# Tuning a nanobody against a bacterial adenylate cyclase

The target is an adenylate cyclase from Eubacteriales, possibly just one domain of it. The site is mostly helical, but also takes in a loop near the N terminus and the chain's last residue.

Target sequence: MSFTLRTAADVYKFALPLYDYLSQNGHAKEADALVKVVDSCYPQSAQALDAHRRAFNQIRETVPDLPAQYLIALNEALEILSK

Starting nanobody: EVQLVESGGGVVQPGGSLRLSCAASGFTISDFLLYWYRQAAGIERELIASITHNGFTAYVDSVKGRFTISRDNSENTMYLQMNSLRAEDTGLYYCTARPVSDDPGSYDGVKLYWGQGTLVTVSS

Backbone model:
């Protein structure tokens, strides 16, 4: 399965498969942090973007052995969220 | 006006090395995601490496540890250093660049070009 991320909407859709991978592959702490961001209500879209950016950055730092398909998409997500 | 031009391909023995270049014109690469793809005969193009504007890289498993993607924004050029080449690495190598935005239509100003590529042949 490969992911192609172009927009913030694509990033939000990617969060679910990333969560599934993390929860199934021994990264429960990272999965729990991510799902809290995904399930939260944010008053402004900028707050949602920032929360996702922080969660994705933490995952990139703490899960160095992500399979290529997830790491490529995670890098794309962080580019989108930094714009 | 916007172009990406690949170069540096050639014929090399297994275990050898090559350095590919991807020179951009008509835009600056500094705020772009950059990618290398390759295509062997009879196979679909595959993404093999990517690099973000601030240098985070990713590689598919088949090239990880052997290939290194890099960028030089001052020369407006991306590179692929290929070491420990194998026969399976034979193919046409293409580069791409894409802008990143949270606006669904914002990438329309930069086309992905699949030019002729640069041919890498690994043969004993």
């Amino acid at each position: 399965m490969s992911f192609t991320l172009r927009t913030a909407a694509d990033v939000y859709k990617f969060a679910l498969p990333l969560y599934d991978y993390l929860s199934q592959n021994g990264h429960a702490k990272e999965a729990d942090a991510l799902v809290k961001v995904v399930d939260s209500c944010y008053p402004q879209s900028a707050q949602a973007l920032d929360a996702h950016r922080r969660a994705f950055n933490q995952i990139r730092e703490t899960v160095p052995d992500l399979p290529a398909q997830y790491l490529i998409a995670l890098n794309e997500a962080l580019e989108i969220l930094s714009k | 006006e916007v172009q990406l031009v690949e170069s540096g391909g050639g014929v090399v023995q297994p275990g050898g090395s090559l350095r590919l270049s991807c020179a951009a014109s008509g835009f600056t690469i500094s705020d772009f995601l950059l990618y290398w793809y390759r295509q062997a005969a009879g196979i679909e193009r595959e993404l093999i490496a990517s690099i973000t504007h601030n240098g985070f890289t990713a590689y598919v498993d088949s090239v990880k540890g052997r290939f290194t993607i890099s960028r030089d924004n001052s020369e407006n050029t991306m590179y692929l250093q290929m070491n420990s080449l194998r026969a399976e690495d034979t193919g046409l190598y293409y580069c791409t660049a894409r802008p990143v935005s949270d606006d669904p239509g914002s990438y329309d100003g930069v086309k992905l070009y699949w030019g002729q590529g640069t041919l890498v042949t690994v043969s004993s």

All structures and binding effects here are computational predictions, with no experiments behind them. Numbering is sequential along each chain and follows no antibody scheme. Every substitution is made in the best binder so far, called the parent.

## Trial 1

Problem: Gly105, in the binder's CDR3 loop, has no steady contact with the target. What does G105W do?

Solution: Predicted affinity increases, and this variant becomes the parent. Trp105 lies against target Ala8, Ala9, Tyr12 and Leu49, probably covering a hydrophobic patch that glycine cannot reach. The pose shifts, and binder Pro104 gains a backbone-to-backbone hydrogen bond with target Ala8.

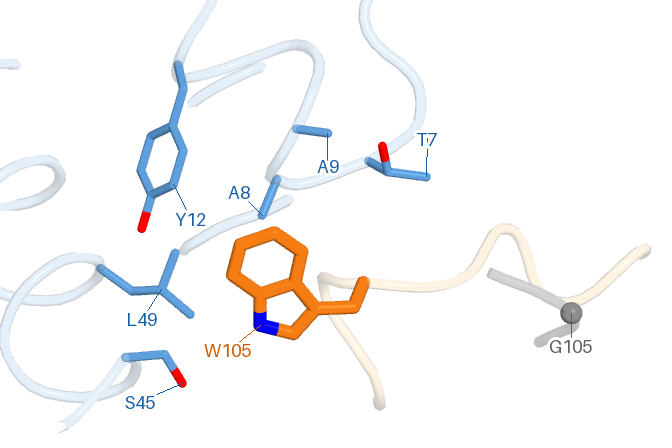
G105W, with the old binder overlaid on the new pose, shows the old residue in gray, the new in orange, and target Ala8, Ala9, Tyr12 and Leu49 in blue. Here and below, any dashes link polar atoms that lie close in one sampled model; only those that persist from model to model count as bonds in the text.

## Trial 2

Problem: Binder Ser50 grazes target Ile72, Arg98 hydrogen-bonds to the backbone of target Leu5, and Tyr107 rests on target Arg6. How do S50A, R98K and Y107D fare together?

Solution: Computed binding goes down sharply, and the parent stays. No reliable pose emerges. Lysine may fail to reproduce arginine's hydrogen bonding, but the three effects cannot be separated.

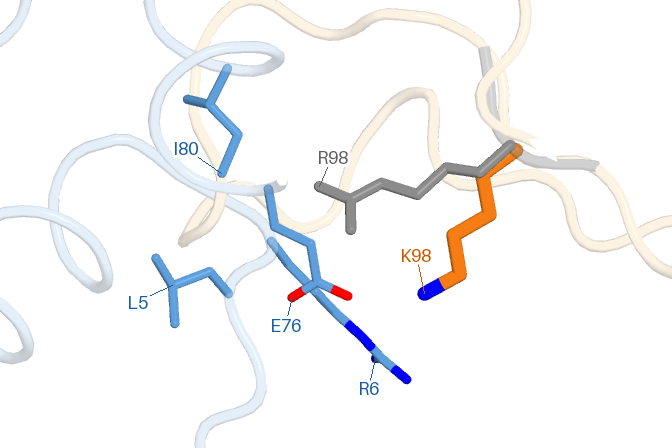
R98K, overlaid on the parent's pose, with target Leu5 and Glu76.

## Trial 3

Problem: Binder His53 hydrogen-bonds to target Glu79, Tyr59 brushes target Ala68, and Pro104 meets target Ala8 and Leu49. What follows from H53K, Y59I and P104R?

Solution: The set brings a large predicted loss and is dropped. The binder cannot be placed with confidence. One possibility is that losing proline's rigidity unsettles CDR3.

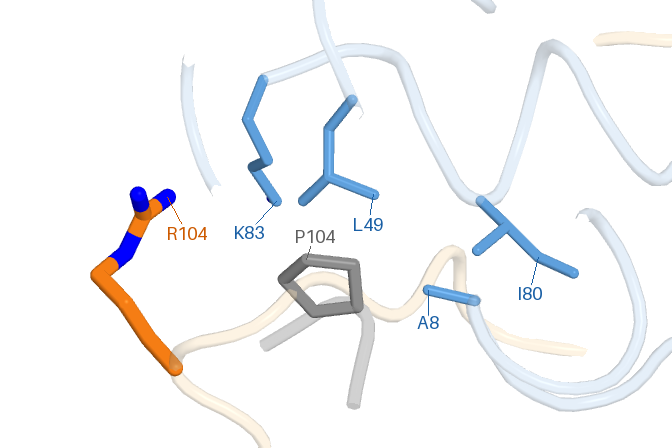
P104R, overlaid on the parent's pose, with target Ala8 and Leu49.

## Trial 4

Problem: Binder Leu33 and Thr52 between them cover target Asn75, Glu76 and Glu79. Phe56 leans on target Arg60, and Asp102 grazes target Lys83. What about L33Y, T52R, F56M and D102A?

Solution: Predicted affinity decreases steeply, so the parent stands. There is no dependable pose to inspect, though the larger residues at 33 and 52 may crowd the target helix.

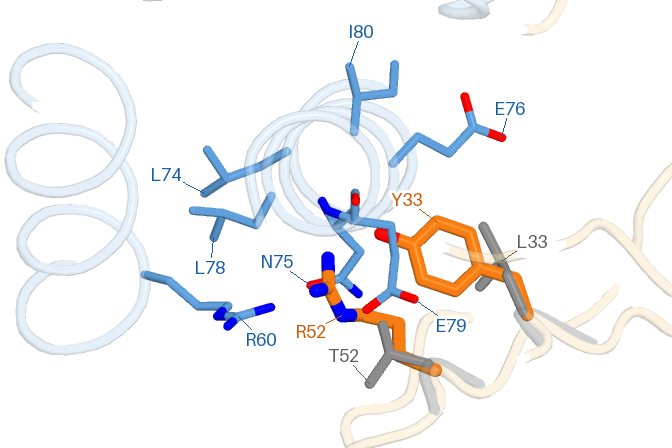
T52R and L33Y, overlaid on the parent's pose, with target Asn75, Glu76 and Glu79.

## Trial 5

Problem: Binder Trp105 covers target Ala8, Ala9, Tyr12 and Leu49. What happens with W105Y?

Solution: Computed binding is about the same, and tryptophan stays. Tyrosine touches target Ala8, Ser45 and Leu49 and hydrogen-bonds to target Tyr12, which may offset its smaller ring.

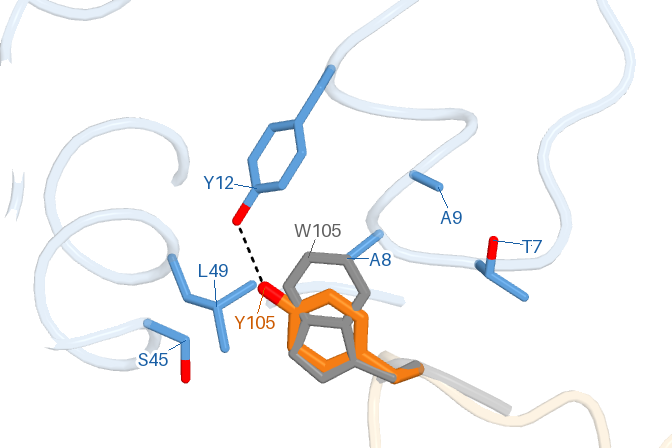
W105Y with target Ala8, Tyr12, Ser45 and Leu49.

## Trial 6

Problem: Binder Pro99, in CDR3, makes no lasting target contact. How does P99R fare?

Solution: It gives a predicted gain and is carried forward. Arg99 sits near target Lys83, and binder Arg98 near target Arg6, both like-charge pairings. Binder Val100 picks up target Ile80, while Leu33 loses target Glu76. These contacts do not clearly explain the gain.

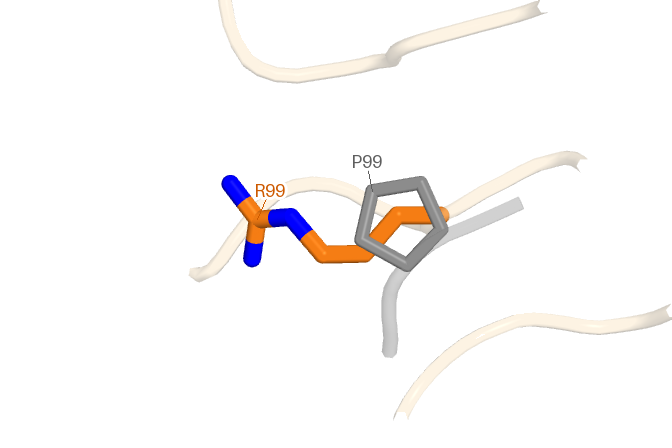
P99R, with no target residue close enough to draw.

## Trial 7

Problem: The backbone of binder Pro104 hydrogen-bonds to that of target Ala8. What does P104Y do?

Solution: It is predicted to be very harmful, and proline stays. No trustworthy pose is found. Proline may shape the loop for that bond, or a large side chain may not fit.

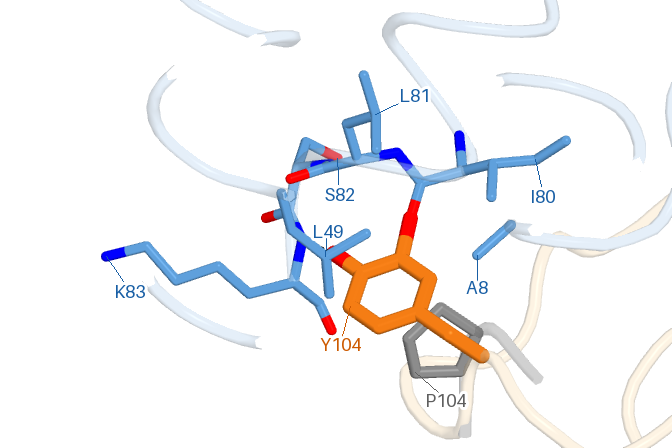
P104Y with target Ala8, Leu49 and Ile80.

## Trial 8

Problem: Binder Tyr107, in CDR3, rests against target Arg6. What is the effect of Y107E?

Solution: Computed binding goes far down, leaving the parent in place. The pose is uncertain despite the prospect of pairing opposite charges. In this parent, glutamate apparently cannot replace the ring's packing.

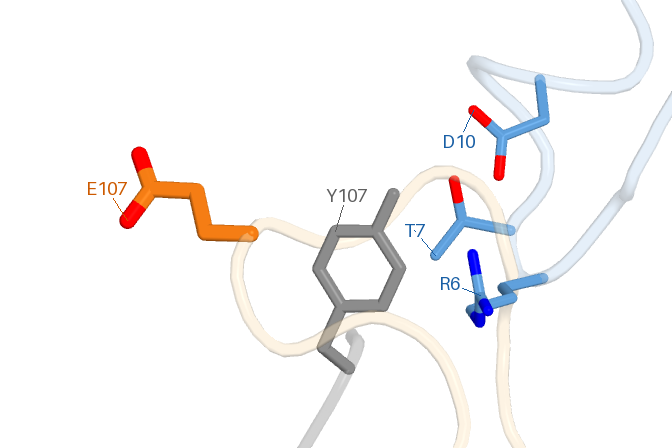
Y107E, overlaid on the parent's pose, with target Arg6, Thr7 and Asp10.

## Trial 9

Problem: Binder His53 bonds to target Glu79, Phe56 meets target Arg60, Val100 touches target Glu79, Ile80 and Lys83, and Trp105 covers the target's Ala8 patch. What comes of H53S, F56Y, V100L and W105F?

Solution: Predicted affinity increases, and all four enter the parent. Ser53 keeps a hydrogen bond to target Glu79, Tyr56 stays on target Arg60, Leu100 contacts target Glu79 and Ile80, and Phe105 meets target Ala8, Ser45 and Leu49. Target Lys83 loses its like-charge neighbor, binder Arg99, which may help, but also a salt bridge with binder Asp102. No single substitution can take the credit.

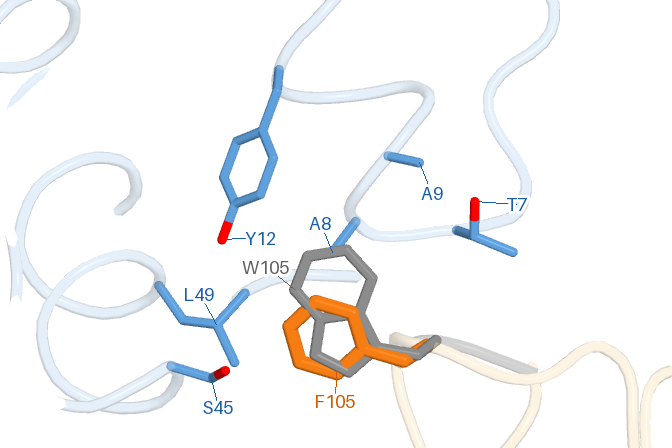
W105F with target Ala8, Ser45 and Leu49.

## Trial 10

Problem: Binder Leu33 and Leu100 line target Glu76, Glu79 and Ile80, Phe105 covers the target's Ala8 patch, and Tyr107 touches target Arg6 and Thr7. How do L33D, L100V, F105D and Y107E fare?

Solution: They cause a large predicted loss and are discarded. No convincing pose remains. Plausibly Asp33 repels the target's glutamates, while Asp105 puts charge on a hydrophobic surface.

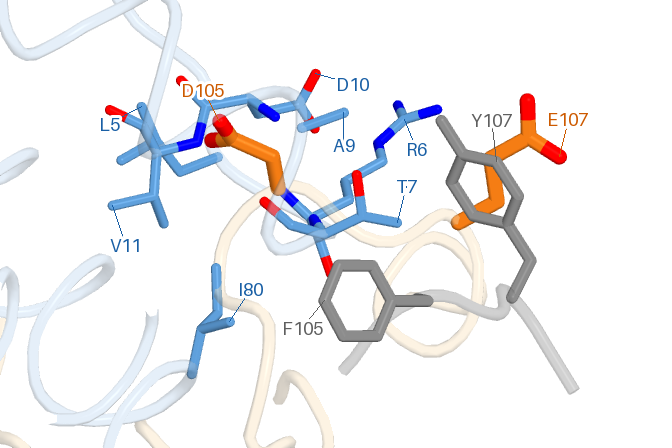
F105D and Y107E, overlaid on the parent's pose, with target Arg6, Thr7 and Ala9.

## Trial 11

Problem: Binder Ala58 nestles against target Leu71 and Ile72, Arg98 bonds to target Leu5 and salt-bridges target Glu76, and Tyr107 touches target Arg6 and Thr7. What about A58V, R98S and Y107L?

Solution: The parent stays, as predicted affinity decreases greatly. The pose is unresolved. Serine is uncharged and probably too short to replace Arg98's links, though the other substitutions may contribute.

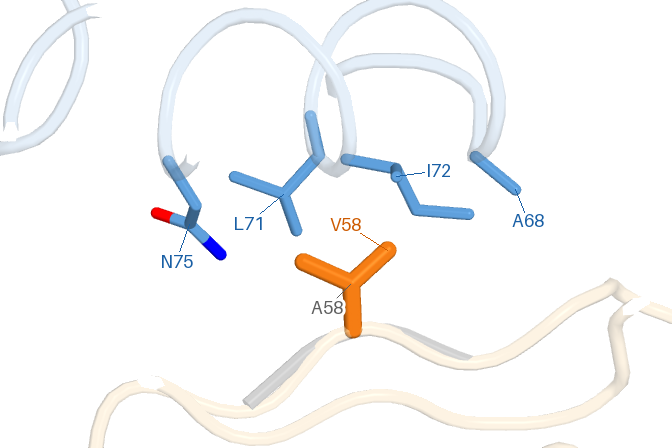
A58V, overlaid on the parent's pose, with target Leu71 and Ile72.

## Trial 12

Problem: Binder Tyr56 meets target Arg60, Phe105 meets target Ala8, Ser45 and Leu49, and Tyr107 meets target Arg6 and Thr7. What do Y56F, F105W and Y107E do?

Solution: Computed binding goes up, making this the parent. Phe56 and Glu107 keep their predecessors' partners, Trp105 regains target Ala9 and Tyr12, and binder Asp102 salt-bridges target Lys83 again. Y107E alone brings a large predicted loss in trial 8, so its effect seems to depend on the surrounding sequence. Whether it helps here is unknown.

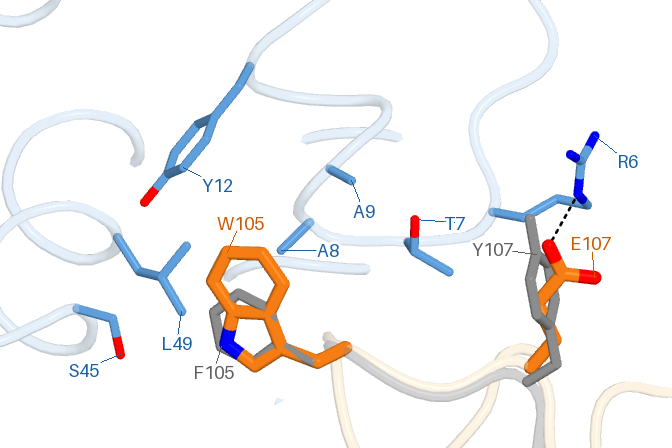
F105W and Y107E with target Arg6, Thr7, Ala8, Tyr12 and Leu49.

## Trial 13

Problem: Binder Ser53 hydrogen-bonds twice to target Glu79, Phe56 leans on target Arg60, Ser101 brushes target Lys83, and Trp105 covers the target's Ala8 patch. What follows from S53Y, F56D, S101D and W105H?

Solution: The combination is predicted to be very harmful and is not kept. Tyr53 retains one bond to target Glu79, and Asp101 grazes target Arg6. Asp56 salt-bridges target Arg60 but approaches the like charge of target Glu79. His105 has no steady contact and binder Pro104 loses its backbone bond, suggesting that CDR3's lost grip contributes.

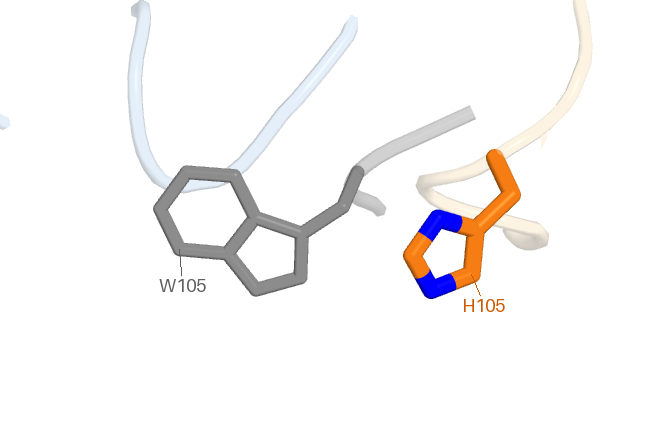
W105H, with the old binder overlaid on the new pose and no target residue close enough to draw.

## Trial 14

Problem: Binder Trp105 lies across target Ala8, Ala9, Tyr12 and Leu49. How does W105S fare?

Solution: Predicted affinity decreases, so tryptophan remains. Serine only brushes target Thr7, binder Ser53 loses its backbone bond to target Glu79, and binder Asp102 loses its salt bridge. The patch appears to need a large ring.

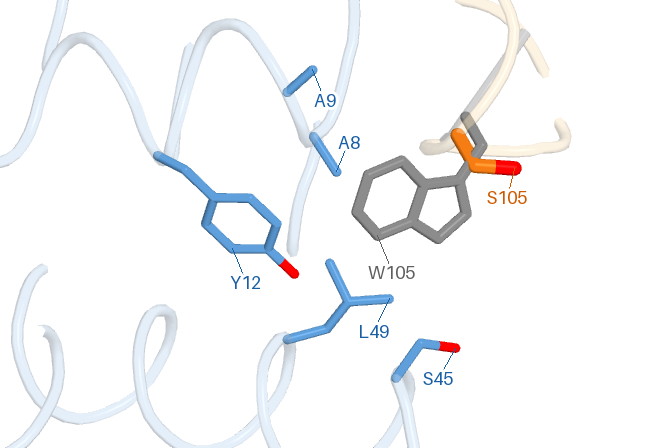
W105S with target Ala8, Ala9, Tyr12 and Leu49.

## Trial 15

Problem: Binder Thr52, in CDR2, sits against target Asn75. What happens with T52Y?

Solution: Computed binding goes down heavily, and threonine stays. No reliable pose results, perhaps because a ring cannot fit so close to the helix.

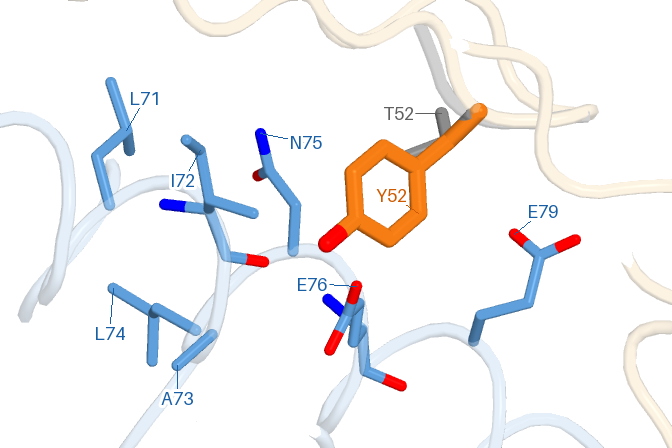
T52Y, overlaid on the parent's pose, with target Ile72, Asn75 and Glu79.

## Trial 16

Problem: In the binder's CDR2, Ser53 bonds to target Glu79, Phe56 meets target Arg60, and Ala58 touches target Leu71 and Ile72. What do S53K, F56L and A58L do?

Solution: A large predicted loss leaves the parent unchanged. The binder's placement is uncertain. Crowding at 53 or 58 and removal of the ring at 56 are all possible causes.

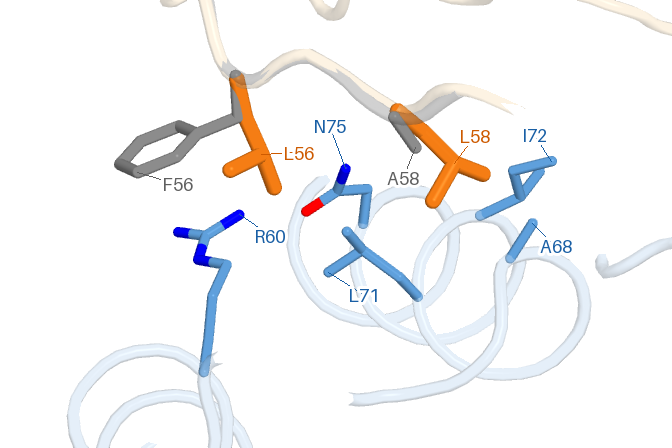
A58L and F56L, overlaid on the parent's pose, with target Arg60, Leu71 and Ile72.

## Trial 17

Problem: Binder Ser50 grazes target Ile72, Ser53 bonds to target Glu79, Asn54 brushes that same glutamate, and Glu107 touches target Arg6 and Thr7. What comes of S50G, S53N, N54I and E107S?

Solution: Predicted affinity decreases sharply, and the parent stands. Without a dependable pose, the contacts cannot say which substitution is responsible.

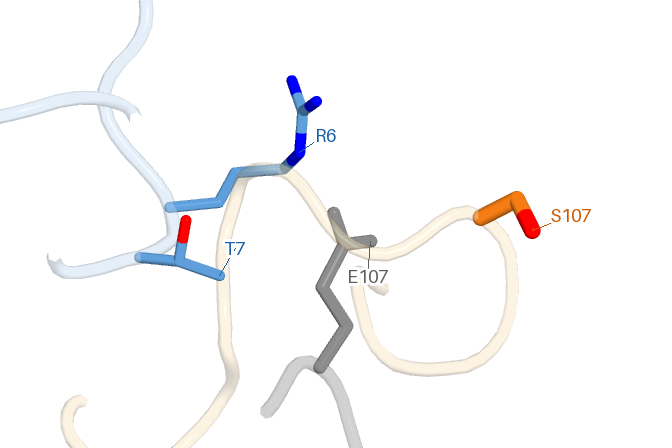
E107S, overlaid on the parent's pose, with target Arg6 and Thr7.

## What this target wants

The best design comes from trial 12. It carries H53S, P99R, V100L, G105W and Y107E, for a large predicted gain over the start.

Final sequence: EVQLVESGGGVVQPGGSLRLSCAASGFTISDFLLYWYRQAAGIERELIASITSNGFTAYVDSVKGRFTISRDNSENTMYLQMNSLRAEDTGLYYCTARRLSDDPWSEDGVKLYWGQGTLVTVSS

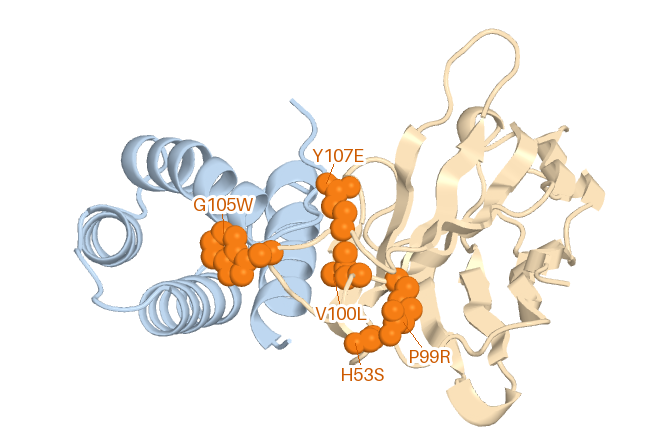
The final complex, with the target pale blue, the binder pale orange, and side chains that differ from the start as orange spheres.

The predictions favor a large aromatic residue at binder position 105, over target Ala8, Ala9, Tyr12 and Leu49. Tryptophan and tyrosine perform similarly. They also favor proline at 104, whose backbone bonds to target Ala8, and arginine over proline at 99, for unclear reasons.

Along the target helix bearing Glu76 and Glu79, the favored binder supplies hydrogen bonds from Tyr35 and Ser53, a salt bridge from Arg98, and packing from Leu33, Leu47, Thr52, Ala58 and Leu100. An aromatic at 56 meets target Arg60, and binder Asp102 pairs with target Lys83. Most of these positions are never varied alone, so their preferences are tentative. Position 107 contacts target Arg6 with tyrosine or, in a suitable background, glutamate.

The predictions argue against bulky replacements at 52 and 104 and small polar residues at 105. Less certainly, they disfavor enlarging Ala58, replacing Arg98, or placing acidic side chains beside the target's glutamates.